Side chains at the interface of a nanobody and an McjB domain protein

The target was a microcin J25-processing protein McjB C-terminal domain-containing protein from Actinomycetes: MTVPAEVPVRGRELPRAVADYLRIGRAFRAGGLAAALPLLPPVDPRRPRRALRDEATAFCARAAAWQIQGLARTVAGAHLCLHESLGVCAALRGLGFDAEVVIGYPVIEHSDGSEELHAWPALGDLPLVGRGGERPLGYVELLRYPQEG

The starting binder was a nanobody of 125 residues: QVQLQESGGGLVQAGGSLRLSCAASGRTSSIYEIGWFRKAPGKEREFVAAIFLPSGPTYYADSVKGRFAFSRDNAKNTVYLQMNSLKPEDTAVYYCVADGRFYDSGGVPIAIFYWGQGTQVTVSS

Predicted starting complex, target first:
């Protein structure tokens, strides 16, 4: 397994990444998931070593995800998990990472009918946000986006 | 802001063992993940192992699974890489790398990889 120099994200790449985040976020605010999903970019093919779904790539992608999310929050404020997961996923795909948005359903339903899906960006089975790199507890995966690969 | 001090490299015969240490100082609460990478002559830098802090899973490259083991001493802010059953192809300079996450004085989020200076591991046949 190899991690060449182009796998870590460089600071000069961050403005484009944040722009991708904000673009899909605007679509999500305007038209929800249906408007946002067509805007998930294809994985940028110019960095093919970033497209691996292994632990070395996830190591680099997690640092980038945190920084992209933090910069986007500075510019546009914090948003709910689905909005921000779409943003991170779009940004990382534009940087060449094979990231997906995972949507999970809570295993415990509330009697008042309130249930909230949780979303997180992932590289295969490796979550890209959160401190332990672990899948969020209390959720089962329902689906992933995008479906092409 | 974060400084890494590596130690424990050296010369060992094939089949032998070494334990690498990486002591972190400075803003260590900002470190999310520590990894080991290695660079052999004529090869690109290669991922070896990583651990999430303060408690979390460890990950290994396939080439070292079952032979290398990560551990940590949180009181000393130190992580260790126990390398067993060493092979000549493990010969490399080993670098400790920390994923540091900070906010600067203007509140801007910064993610930085901090690299140690490297420690030579040489495995003779």
């Amino acid at each position: 397994m190899t991690v060449p120099a182009e796998v870590p994200v460089r600071g000069r790449e961050l403005p484009r990444a944040v722009a991708d985040y904000l673009r899909i976020g605007r679509a999500f605010r305007a038209g929800g998931l249906a408007a946002a999903l067509p805007l998930l970019p294809p994985v940028d093919p110019r960095r093919p070593r970033r497209a691996l779904r292994d632990e070395a790539t996830a190591f680099c992608a997690r640092a980038a995800a945190w920084q992209i999310q933090g910069l986007a929050r500075t510019v546009a404020g914090a948003h709910l998990c689905l909005h921000e997961s779409l943003g991170v996923c779009a940004a990382l795909r534009g940087l060449g990472f094979d990231a997906e948005v995972v949507i999970g359903y809570p295993v415990i339903e509330h009697s008042d009918g309130s249930e909230e899906l949780h979303a997180w960006p992932a590289l295969g089975d490796l979550p890209l946000v959160g401190r332990g790199g672990e899948r969020p507890l209390g959720y089962v995966e329902l689906l992933r986006y995008p479906q092409e690969g | 802001q974060v400084q890494l001090q590596e130690s424990g490299g050296g010369l060992v015969q094939a089949g032998g063992s070494l334990r690498l240490s990486c002591a972190a100082s400075g803003r260590t609460s900002s470190i999310y993940e520590i990894g080991w990478f290695r660079k052999a002559p004529g090869k690109e830098r290669e991922f070896v192992a990583a651990i999430f802090l303060p408690s979390g899973p460890t990950y290994y490259a396939d080439s070292v699974k079952g032979r290398f083991a990560f551990s940590r001493d949180n009181a000393k802010n130190t992580v260790y890489l126990q390398m067993n059953s060493l092979k000549p192809e493990d010969t490399a300079v080993y670098y400790c790398v920390a994923d540091g996450r900070f906010y600067d004085s203007g509140g801007v989020p910064i993610a930085i990889f901090y690299w140690g200076q490297g420690t030579q591991v040489t495995v003779s046949s």

Residues are numbered sequentially along each chain, without an antibody numbering scheme. The site centred on a helical stretch of the target that presented Phe59, Arg62, Ala63, Trp66 and Gln67. Beside it lay the target's N-terminal segment and a loop running through Arg131, Gly132 and Gly133. All structures and changes in binding described here were computed, and none was measured. Each variant was compared with the parent sequence, meaning the best design up to that point.

Due to D99E, the predicted interaction was undermined. Binder Asp99, in CDR3, had only grazed target Ala63, and with glutamate the complex could not be placed with confidence. The charge was the same, so the extra methylene may have been hard to accommodate, although so faint a contact explained little. The starting design remained the parent.

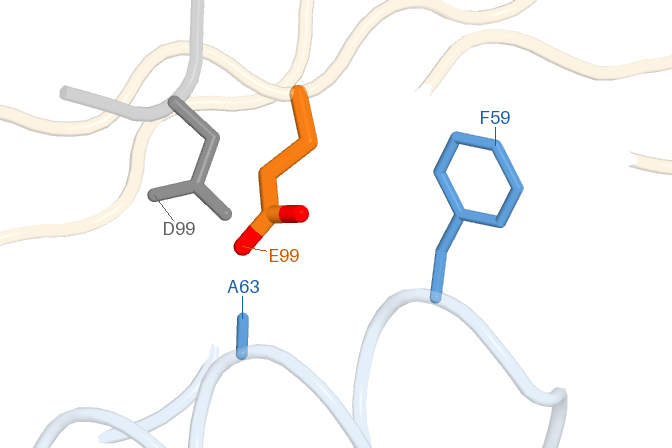
D99E near target Phe59 and Ala63, with the old side chain in gray, the new one in orange and target residues in blue. Here and below, any dashes link polar atoms that lie close in one sampled model; the description keeps to bonds found in a majority of the models.

The binder with Y59R+P109K was expected to bind far less avidly than the parent sequence. Binder Tyr59, in CDR2, had rested on target Glu55 and Leu126. Binder Pro109, in CDR3, had packed against target Trp66, Gly70 and Leu71, with a backbone hydrogen bond to Gln67. The variant had no reliable binding geometry and was dropped. Lysine seemed a poor match for that largely nonpolar patch, but the pair did not separate the two effects.

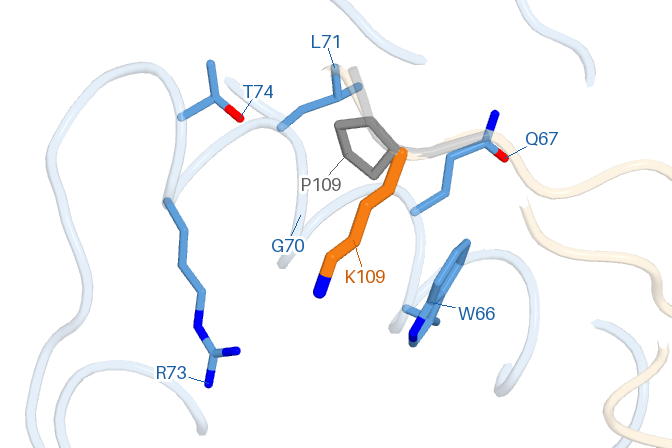
P109K beside target Trp66, Gln67, Gly70, Leu71, Arg73 and Thr74.

Carrying P109A, the binder was greatly impaired in predicted binding relative to the parent. Even this small, neutral replacement left no trustworthy model of the complex. Proline offers a nonpolar ring and restricts the backbone, so it probably both covered the patch by target Trp66 and held the loop ready for its hydrogen bond. Losing proline could thus have been enough to explain the previous result. Pro109 stayed.

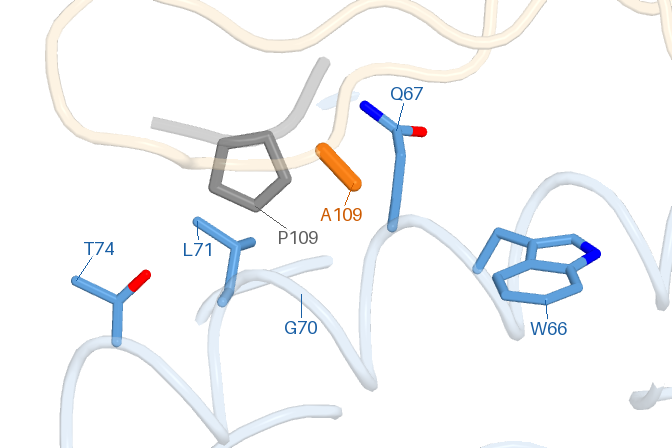
P109A beside target Trp66, Gln67, Gly70, Leu71 and Thr74.

Carrying Y59L+I112V, the binder was predicted to bind better than the parent sequence. Binder Leu59 did not hold the contacts that tyrosine had made with target Glu55 and Leu126, and CDR3 position 112 had no stable contact as either isoleucine or valine. Binder Leu53 also lost its backbone hydrogen bond to target Arg131. These losses did not explain the gain, and neither substitution could be credited alone. Both were carried forward.

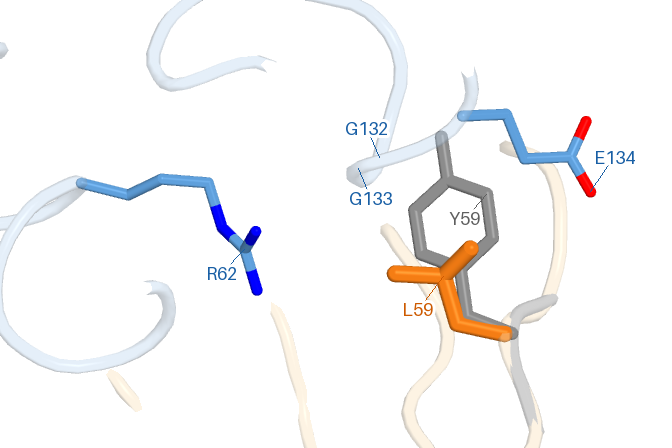
Y59L, with the old binder laid onto the new pose, near target Arg62, Gly132, Gly133 and Glu134.

The interface after E33Q was modelled as much less stable. Binder Glu33, in CDR1, had packed on target Phe59 and Arg62 and formed a salt bridge with that arginine. With glutamine, no convincing arrangement emerged. Glutamine has nearly the shape of glutamate but lacks its charge, which suggested that the ion pair was the important feature. Glu33 was retained.

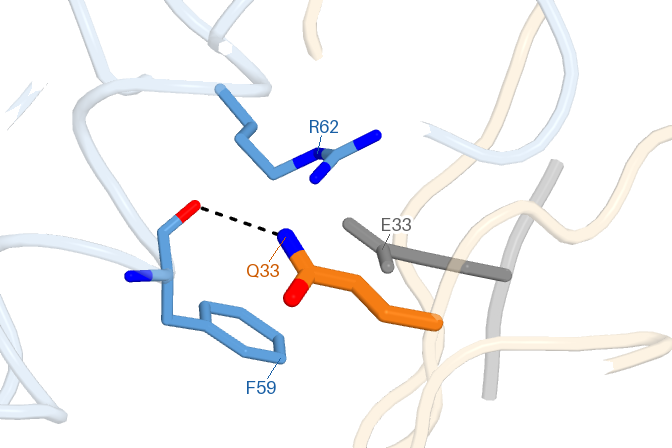
E33Q beside target Phe59 and Arg62.

On Y32R+V97E, the prediction was that binding suffered badly. Binder Tyr32, in CDR1, had lain against target Trp66, and binder Val97, at the base of CDR3, against target Phe59. The way the variant docked was uncertain. Each substitution put a charge where an uncharged side chain had met an aromatic ring, and burying a carboxylate is especially costly, but either could have been responsible. Neither was kept.

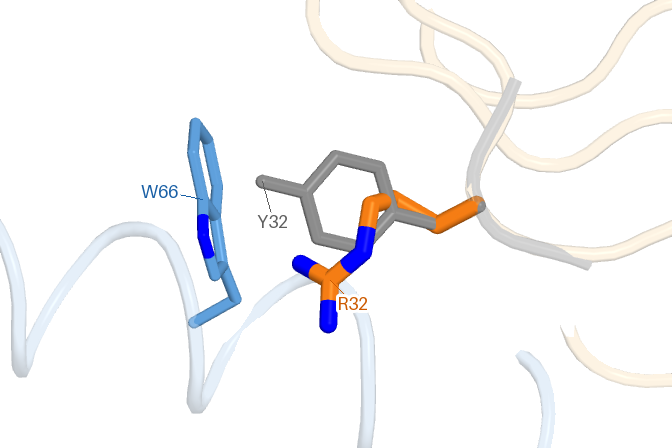
Y32R near target Trp66, with the variant laid onto the earlier design's pose.

Due to P57Y, the computed interaction was reinforced. Binder Pro57, in CDR2, had just brushed target Gly132 and Glu134, whereas tyrosine packed on Gly133 and Glu134. Glycine leaves its backbone exposed, and a flat ring can plausibly lie along such a surface. Elsewhere, binder Glu44 gained a salt bridge to target Arg49, and binder Leu59 came to rest on target Leu126. This variant became the parent.

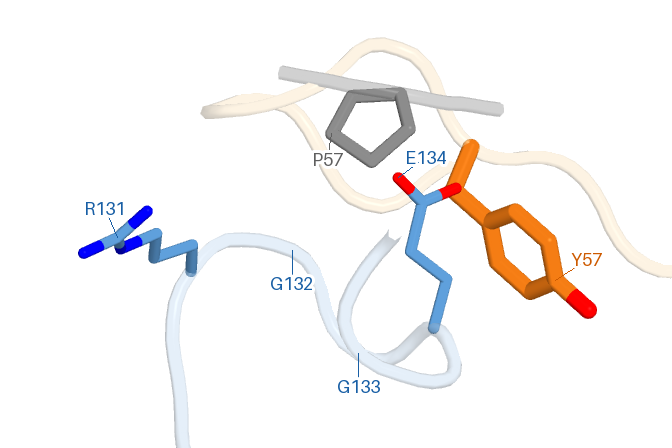
P57Y beside target Arg131, Gly132, Gly133 and Glu134.

The binder with Y57R was predicted to bind much less avidly than its parent. The tyrosine's packing on target Gly133 and Glu134 gave way to a complex with no dependable orientation. Arginine might have paired with Glu134, but the loop also carried Arg131 and Arg135, and a flexible cation was apparently no substitute for the ring. The substitution was discarded.

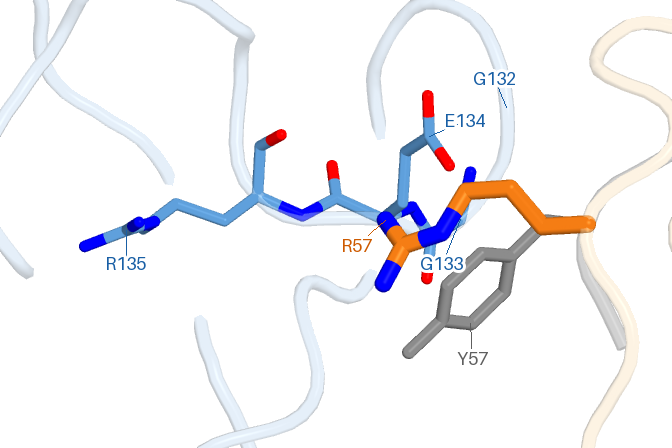
Y57R near target Gly132, Gly133, Glu134 and Arg135, with the variant laid onto the earlier design's pose.

With Y57I, the binder was severely impaired in modelled binding compared with the parent. Again the ring was removed from the target loop and the placement became doubtful. Hydrophobicity alone therefore seemed insufficient. Of the four residues seen here, tyrosine fared best, perhaps because of its broad, flat face, and it stayed.

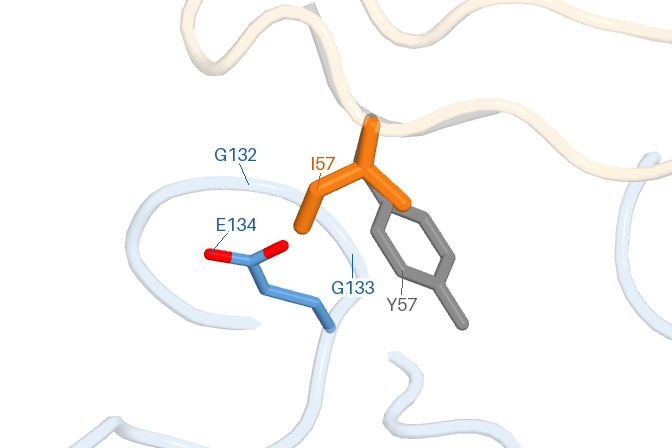
Y57I near target Gly132, Gly133 and Glu134, with the variant laid onto the earlier design's pose.

Carrying A111L, the binder was expected to bind far worse than the parent sequence. Binder Ala111, in CDR3, had nestled among target Pro8, Ala63, Trp66 and Gln67. Leucine kept Ala63 and Gln67 but lost Pro8 and Trp66, while binder Arg45 picked up target Pro4. A larger side chain making poorer contact suggested a tight space in which extra bulk displaced the loop. Alanine was retained.

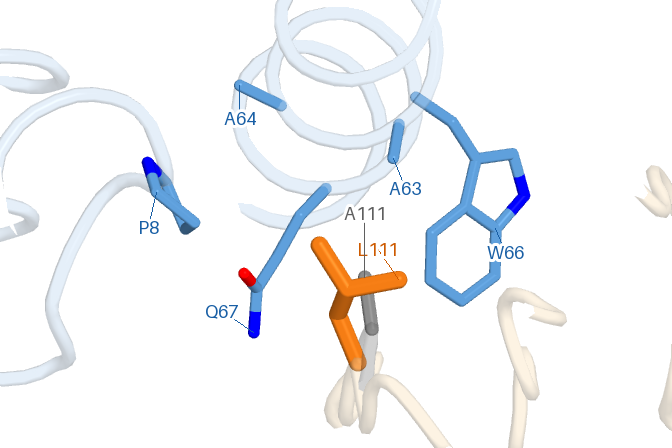
A111L among target Pro8, Ala63, Ala64, Trp66 and Gln67.

The interface after G100V was plausibly more stable, according to the prediction. Neither residue at this CDR3 position made lasting contact with the target. However, binder Trp115 gained a hydrogen bond to target Glu6, while binder Leu59 came off target Glu55 and binder Ala111 came off target Gln67. Valine restricts the backbone more than glycine does, so the benefit may have come indirectly, through the shape of the loop. Val100 joined the parent sequence.

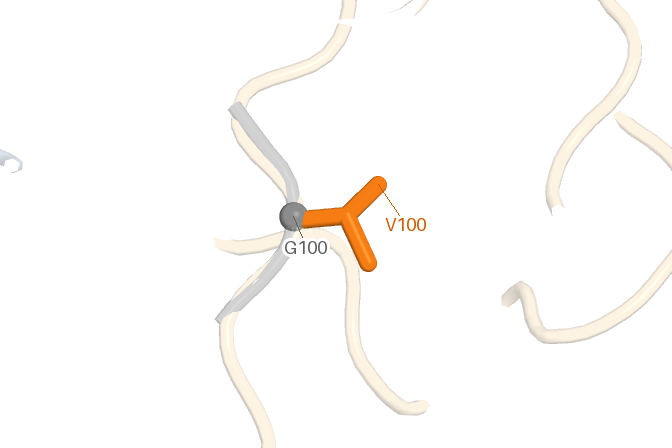
G100V, with no target residue close enough to be drawn.

As for Y103L, it seemed neutral for predicted binding. Binder Tyr103, in CDR3, had packed on target Trp66, and leucine did not sustain that contact, although binder Pro109 gained packing on target Gln67. This particular aromatic contact appeared dispensable. With no gain, the parent was unchanged.

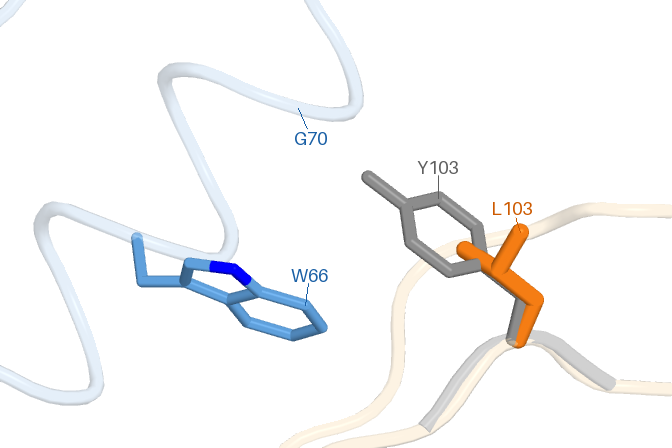
Y103L near target Trp66 and Gly70.

Y103I left the computed interaction essentially undisturbed. Isoleucine did pack on target Trp66, as tyrosine had. Since keeping and losing the contact gave similar results, position 103 probably contributed little. Tyrosine stayed.

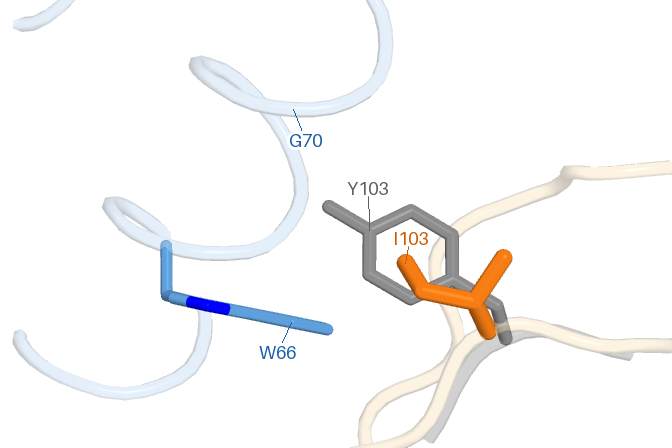
Y103I near target Trp66 and Gly70.

The binder with E33R+Y114F was expected to bind far less avidly than the parent sequence. Binder Glu33 had been paired with target Arg62, and binder Tyr114, in CDR3, had touched target Ala5. No well-defined complex was found. Placing arginine opposite arginine was the likelier cause, given the result with E33Q, but the loss of the tyrosine hydroxyl was not tested alone. Both substitutions were dropped.

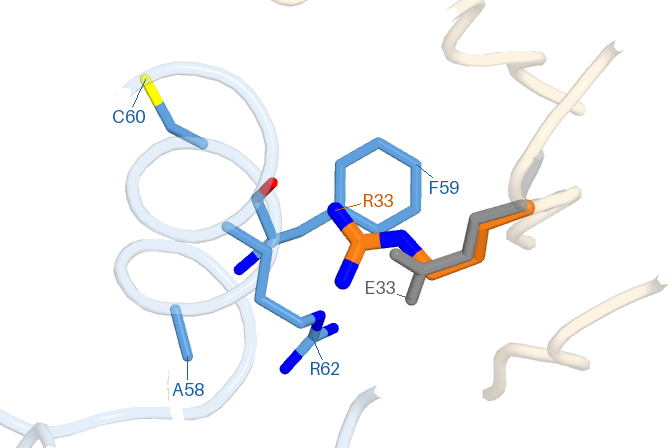
E33R near target Ala58, Phe59, Cys60 and Arg62, with the variant laid onto the earlier design's pose.

Carrying I110V, the binder was about unchanged in predicted binding relative to the parent. Both side chains at this CDR3 position only skimmed target Trp66 and Gln67, so removing a methyl group presumably cost little, even between the sensitive Pro109 and Ala111. Isoleucine was kept.

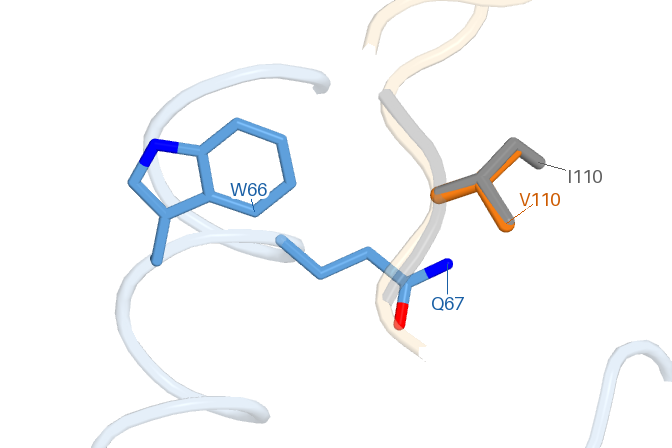
I110V near target Trp66 and Gln67.

Carrying V112L+F113W, the binder was predicted to bind much worse than the parent sequence. Position 112 stayed at the fringe of the target's N-terminal segment. Binder Trp113 reproduced the contacts of Phe113, packing on target Glu6, Pro8, Phe59, Cys60 and Ala63 and keeping a hydrogen bond between backbones with Glu6. Yet binder Tyr57 lost its hold on target Gly133 and Glu134. The added bulk may have tilted the binder, though neither substitution was isolated. The pair was rejected.

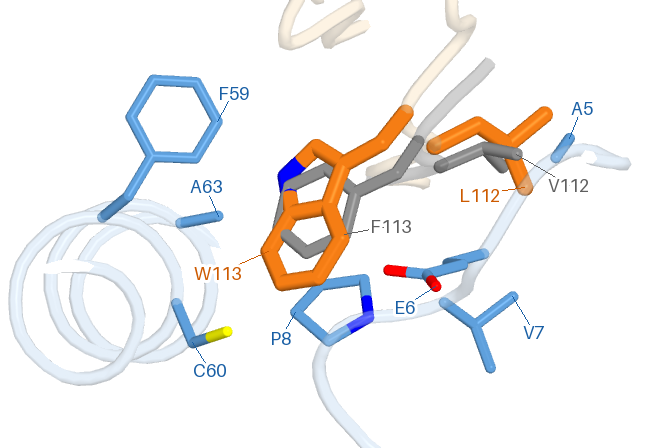
V112L+F113W beside target Ala5, Glu6, Val7, Pro8, Phe59, Cys60 and Ala63.

The best design overall carried P57Y+Y59L+G100V+I112V. It had a confidently modelled interface and was predicted to bind far better than the starting nanobody.

Its sequence was: QVQLQESGGGLVQAGGSLRLSCAASGRTSSIYEIGWFRKAPGKEREFVAAIFLPSGYTLYADSVKGRFAFSRDNAKNTVYLQMNSLKPEDTAVYYCVADVRFYDSGGVPIAVFYWGQGTQVTVSS

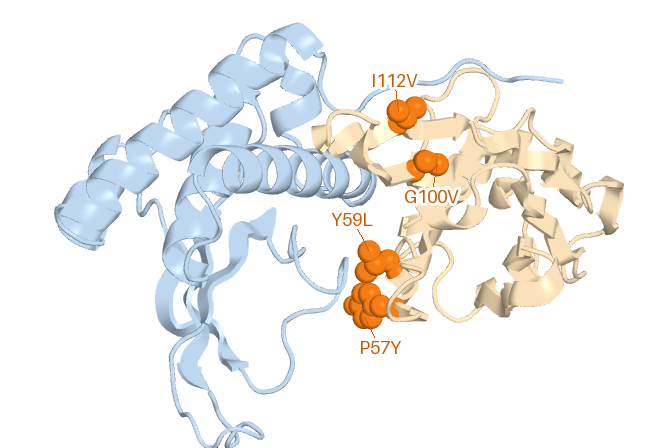
The final complex, with the target in pale blue, the binder in pale orange and side chains that differ from the start as orange spheres.

For this target, the predictions favored a close fit around the helix and contact with both flanking segments. They favored a negative charge at binder position 33 opposite target Arg62, proline at 109 against target Trp66, Gly70 and Leu71, a small residue at 111, and tyrosine at 57 along target Gly133 and Glu134. Binder Phe37, Ala50, Val97 and Phe113 gave target Phe59 a nonpolar surround, and binder Phe113 and Trp115 hydrogen-bonded to target Glu6. Valine was preferred to glycine at 100, while 103 and 110 tolerated the aliphatic replacements tried. The changes to avoid were removing the charge at 33, replacing Pro109 or Tyr57, lengthening Asp99 and enlarging Ala111. Less certainly, since they were tested only in pairs, the predictions also argued against new charges at 32 and 97 and extra bulk at 112 and 113.